The target was a pyridoxamine 5'-phosphate oxidase N-terminal domain-containing protein from Lactobacillales.

Target sequence: MNHENMTANDYLNLLVNDIHSTVLSTMGPDNRPKSRIIDMMLAKDGKLYFLTANFKPFYTQLQADPAVSITGRHGTDTMSSYAITVEGDVREIGTTYLADIMDQNPYMKELYPTPEKKATLSVFEVYQGTVAIFDLSVTPPYQAAFQLGN

Starting minibinder sequence: GRQAALAAARELDAVVAPYDKQIKAAFKAGDKDRQMALYQEDDAVATPMVEEIKRLYPDELESLAQASPDELSEDDRKTFKNFKIVEHLVLH

All structures and outcomes described here were computed by structure prediction, and no binding was measured.

The first step applied M36Y+V90E to the starting binder, whose M36 lay against target N54 and F55 while V90 grazed target K56. Predicted binding was reduced, and the pair was dropped. Both new residues kept those contacts, but binder D43 no longer rested on F55, perhaps because the bulkier tyrosine changed how helix 2 sat.

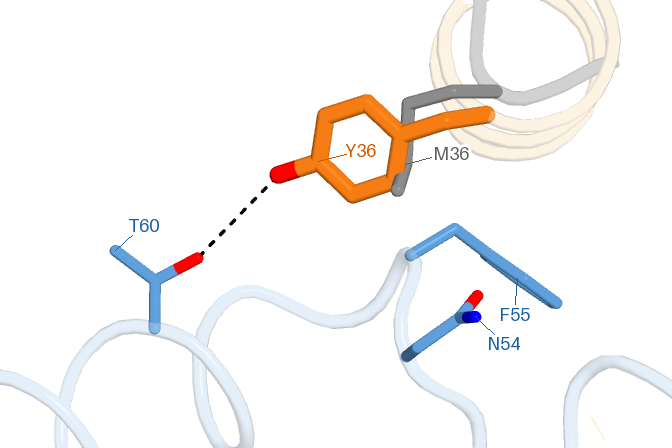
M36Y beside target N54, F55 and T60, with the old side chain gray, the new one orange and target residues blue. Throughout, dashed lines are the polar contacts of just the one model drawn; a bond that most other predictions lack is treated as absent in the text.

Y39Q replaced a helix 2 tyrosine that contacted target F55, K117 and T120 and hydrogen-bonded to the backbone of E116 and K117. The variant came out ahead in the prediction and became the current lead. Glutamine kept only F55, and binder M36 lost target N54. However, binder D20 gained a salt bridge to target K117, binder F27 reached target A119, and binder Q35 hydrogen-bonded to the E116 backbone. Removing the large ring probably let neighboring residues settle against the target.

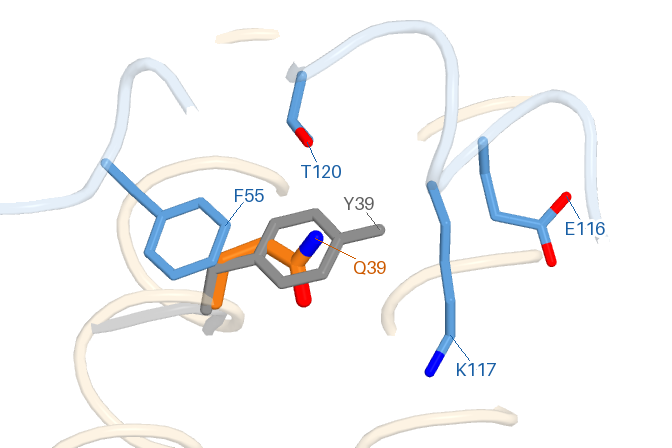
Y39Q with target F55, E116, K117 and T120.

In K24Y+I85R, the original residues leaned on target E116 and L111, respectively. The combination was far inferior by the score and was discarded. Y24 still met E116, whereas R85 left L111 and lay near target K117. Trading a hydrophobic contact for repulsion between positive charges was a likely cause, although losing the lysine beside acidic E116 may have contributed.

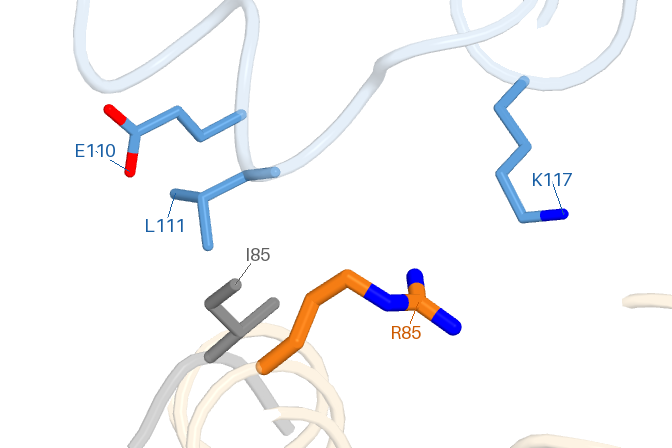
I85R with target E110, L111 and K117.

Q40F+H92M altered a glutamine resting on target F55 and the terminal histidine, which brushed target I37, I38 and D39. It was computed to be unfavorable and was not kept. F40 made only marginal contact with F55, as did M92 with target I37, I38, T52 and K56. Neither hydrophobic side chain appeared to become usefully buried.

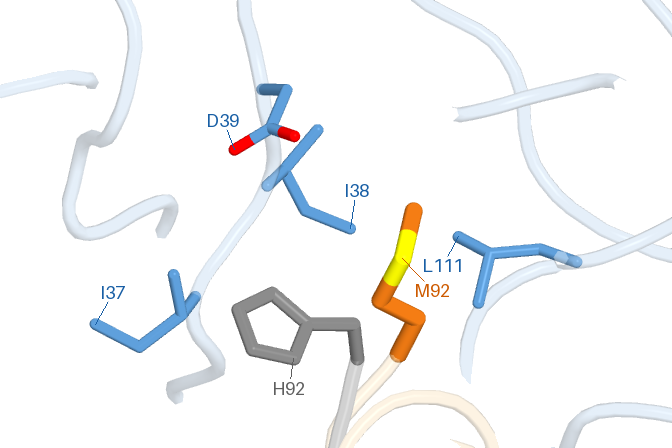
H92M with target I37, I38, D39 and L111.

The next step, I85Y+V90Y, changed the helix 4 residues that lay against target L111 and at the edge of target K56. This design fell far behind the current lead in the prediction. Y85 contacted target E110, L111 and P113 and hydrogen-bonded to the L111 backbone, while the Y90 backbone bonded to K56. Elsewhere, the salt bridges from binder D20 and K81 to target K117 and E110 disappeared, as did the contact of binder M36 with target F55. Accommodating the rings apparently cost more than it returned.

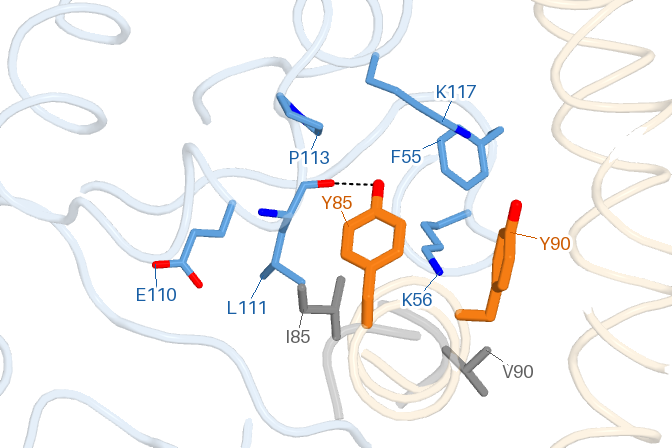
I85Y+V90Y with target F55, K56, E110, L111, P113 and K117.

Q39N+H92Q shortened the glutamine against target F55 and exchanged the histidine loosely adjoining target I37, I38 and D39. Predicted binding was improved, and both replacements were carried forward. N39 retained F55, and Q92 skimmed target R36, I37, I38, L51, K56 and F58. Binder M36 regained target N54, and the binder V90 backbone bonded to K56, although binder Q35 lost its hydrogen bond. The smaller side chains may have allowed a closer fit, but their contributions could not be separated.

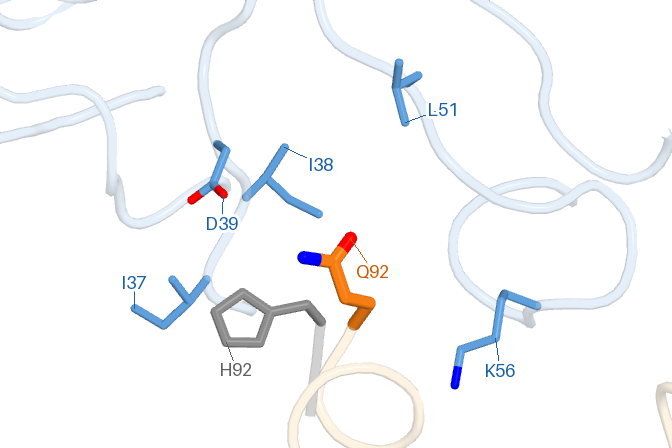
H92Q with target I37, I38, D39, L51 and K56.

H88W+L89Q involved two binder residues touching target L111, of which L89 also met target Y112 and bonded through its backbone to target K56. The pair was predicted to weaken binding and was set aside. W88 stayed on L111. Q89 kept the K56 bond and added one to the L111 backbone, but lost leucine's nonpolar contacts, for which a hydrogen bond was probably poor compensation.

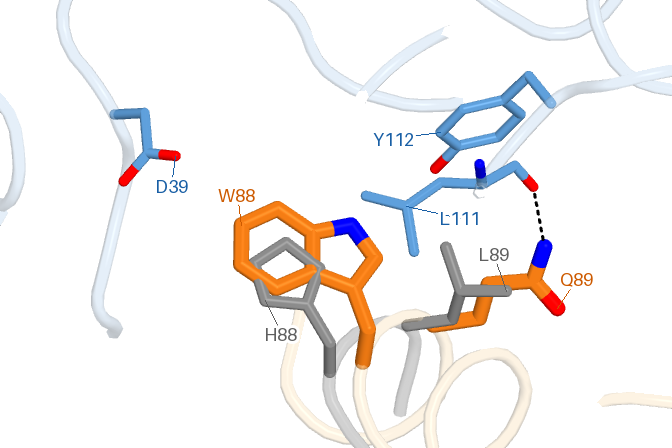
H88W+L89Q with target D39, L111 and Y112.

N39L+I85K replaced residues in contact with target F55 and L111, respectively. It was inferior to the current lead by the score. Both contacts survived, K85 formed a salt bridge with target E110, and binder Q35 again bonded to the target E116 backbone, but binder F27 lost target A119. That loss, or a charge placed beside hydrophobic L111, may have outweighed the gains.

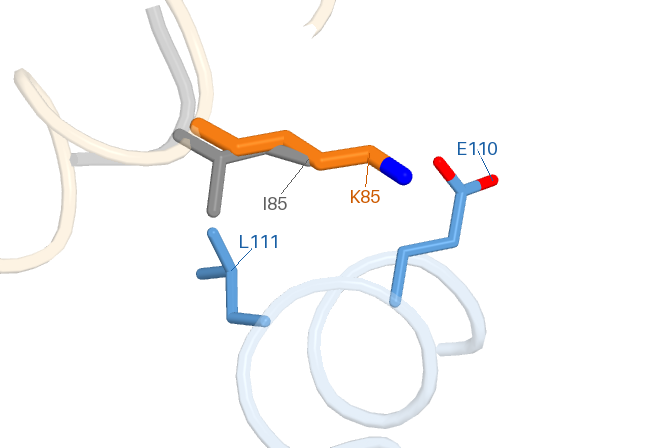
I85K with target E110 and L111.

H88W was then tested alone, replacing the histidine that rested on target L111. Predicted binding was greatly reduced, and histidine was retained. The binder shifted, leaving W88 without a stable partner and separating binder M36 from target N54 and F55, and binder L89 from L111. Tryptophan may have been hard to accommodate beside L89, since it had stayed on L111 when its neighbor was glutamine.

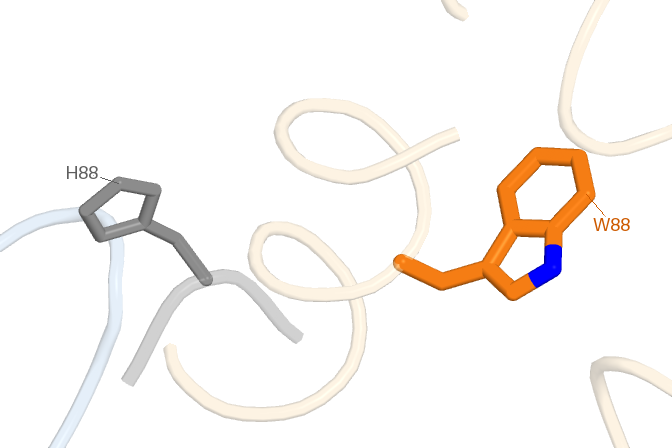
H88W, with the old binder laid onto the new pose and no target residue close enough to be drawn.

N39L+E74D changed the asparagine against target F55 and a helix 4 glutamate with no persistent target contact. The variant came out behind in the prediction and was dropped. L39 kept F55, and D74 remained unengaged. As in the earlier N39L variant, binder Q35 gained its bond to target E116 while binder F27 lost target A119, suggesting that leucine caused this rearrangement.

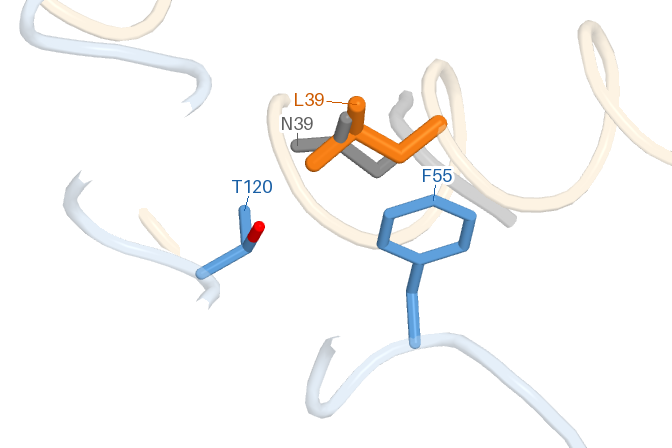
N39L with target F55 and T120.

Before K81V+L89V, binder K81 formed a salt bridge with target E110, and L89 nestled against target L111 and Y112. The double replacement was computed to be unfavorable and was not adopted. V81 made no lasting contact. V89 kept its backbone bond to target K56 but met target F55 instead of L111 and Y112. Valine evidently supplied neither lysine's charge nor leucine's reach.

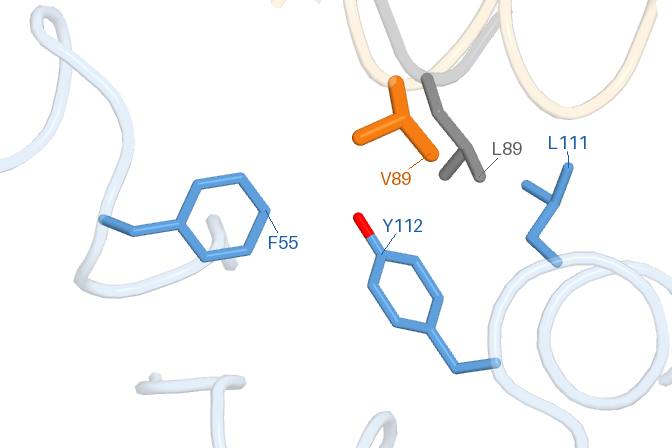
L89V with target F55, L111 and Y112.

I23L+K24R altered adjacent helix 1 residues that both lay against target E116. It was predicted to strengthen binding and became the current lead. Both contacts persisted, and R24 added a salt bridge to E116. Arginine's long reach and broad charged group plausibly explained the gain, although a contribution from L23 could not be excluded.

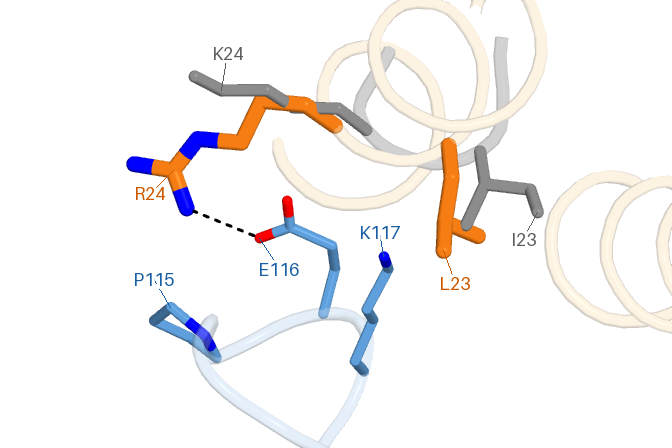
I23L+K24R with target P115, E116 and K117.

H88W+L89Q was applied to this new background, where H88 still touched target L111 and L89 touched both L111 and Y112. The result was inferior by the score and was discarded. W88 now reached both target residues, Q89 bonded to the L111 backbone, and binder Q92 bonded to the backbone of target I37. These additions again seemed insufficient to offset leucine's lost hydrophobic contacts.

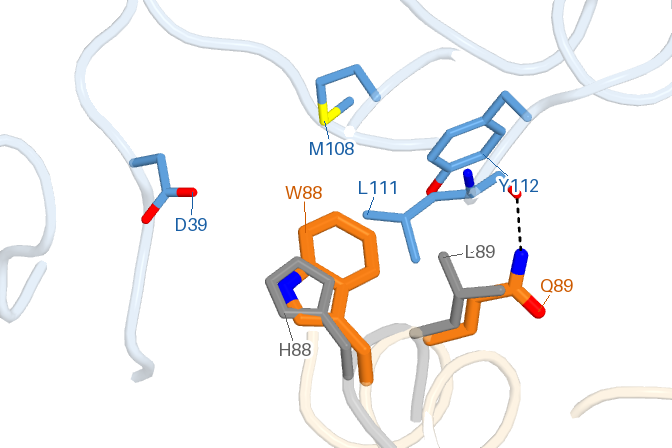
H88W+L89Q with target D39, M108, L111 and Y112.

R24K+N39Q restored earlier residues in place of the arginine paired with target E116 and the asparagine beside target F55. Predicted binding was reduced, so the current lead stood. K24 touched E116 without a salt bridge. Q39 added target T120, but binder M36 lost target N54 and binder V90 lost its bond to target K56. The missing bridge, the longer amide or both could have been responsible.

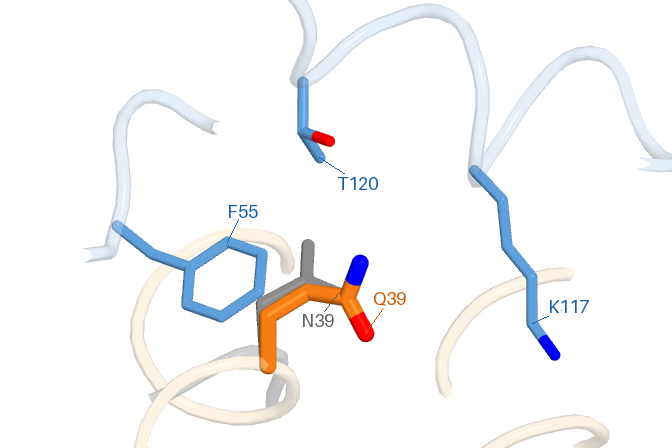
N39Q with target F55, K117 and T120.

L89Q+Q92H replaced the leucine against target L111 and Y112 and the terminal glutamine, which lightly contacted target R36, I37, I38, K56, F58 and Y112. The pair came out behind in the prediction and was not kept. H92 settled on I37, while Q89 exchanged its nonpolar contacts for a hydrogen bond to the L111 backbone. This exchange, shared by every L89Q variant, was the likelier cause, though it was never tested alone.

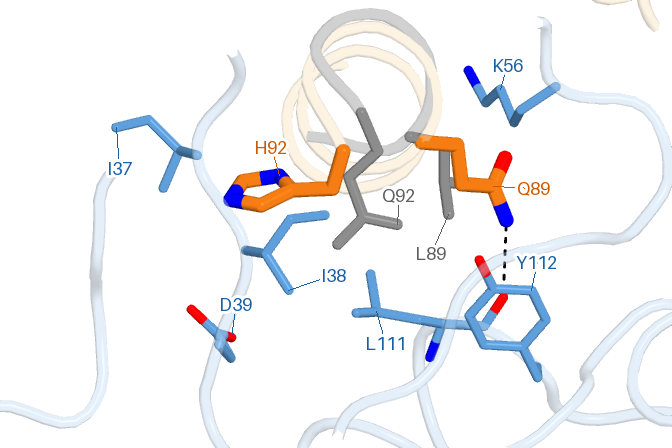
L89Q+Q92H with target I37, I38, D39, K56, L111 and Y112.

The best design overall carried I23L+K24R+Y39N+H92Q. It was far superior to the starting design by the score, and its interface was predicted with confidence.

Final minibinder sequence: GRQAALAAARELDAVVAPYDKQLRAAFKAGDKDRQMALNQEDDAVATPMVEEIKRLYPDELESLAQASPDELSEDDRKTFKNFKIVEHLVLQ

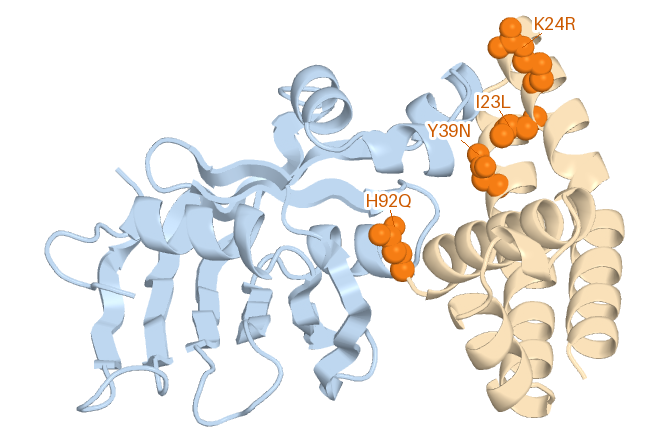
The whole final complex, with the target pale blue, the binder pale orange and side chains that differ from the start as orange spheres.

Taken together, the predictions favored hydrophobic contacts bordered by complementary charges. On binder helix 1, this meant acidic D20 opposite target K117, arginine at position 24 opposite target E116, and nonpolar L23 and F27 against the target helix bearing P115, E116 and A119. On helix 2, it meant M36 and a small polar residue at position 39 beside target F55, with acidic D43 paired to target K56. On helix 4, the favored designs kept basic K81 opposite target E110 and placed I85, H88 and L89 around target L111, with the leucine also reaching target Y112. The binder backbone at positions 89 and 90 bonded to K56, and the best design ended in a loosely engaged glutamine.

The predictions disfavored tyrosine at binder position 39 and tryptophan at 88, the only effects isolated by single replacements. Paired replacements also argued against charged or aromatic residues at 85 and polar or shorter residues at 89. Extra local contacts often failed to improve predicted binding when existing hydrophobic contacts or salt bridges were lost in return.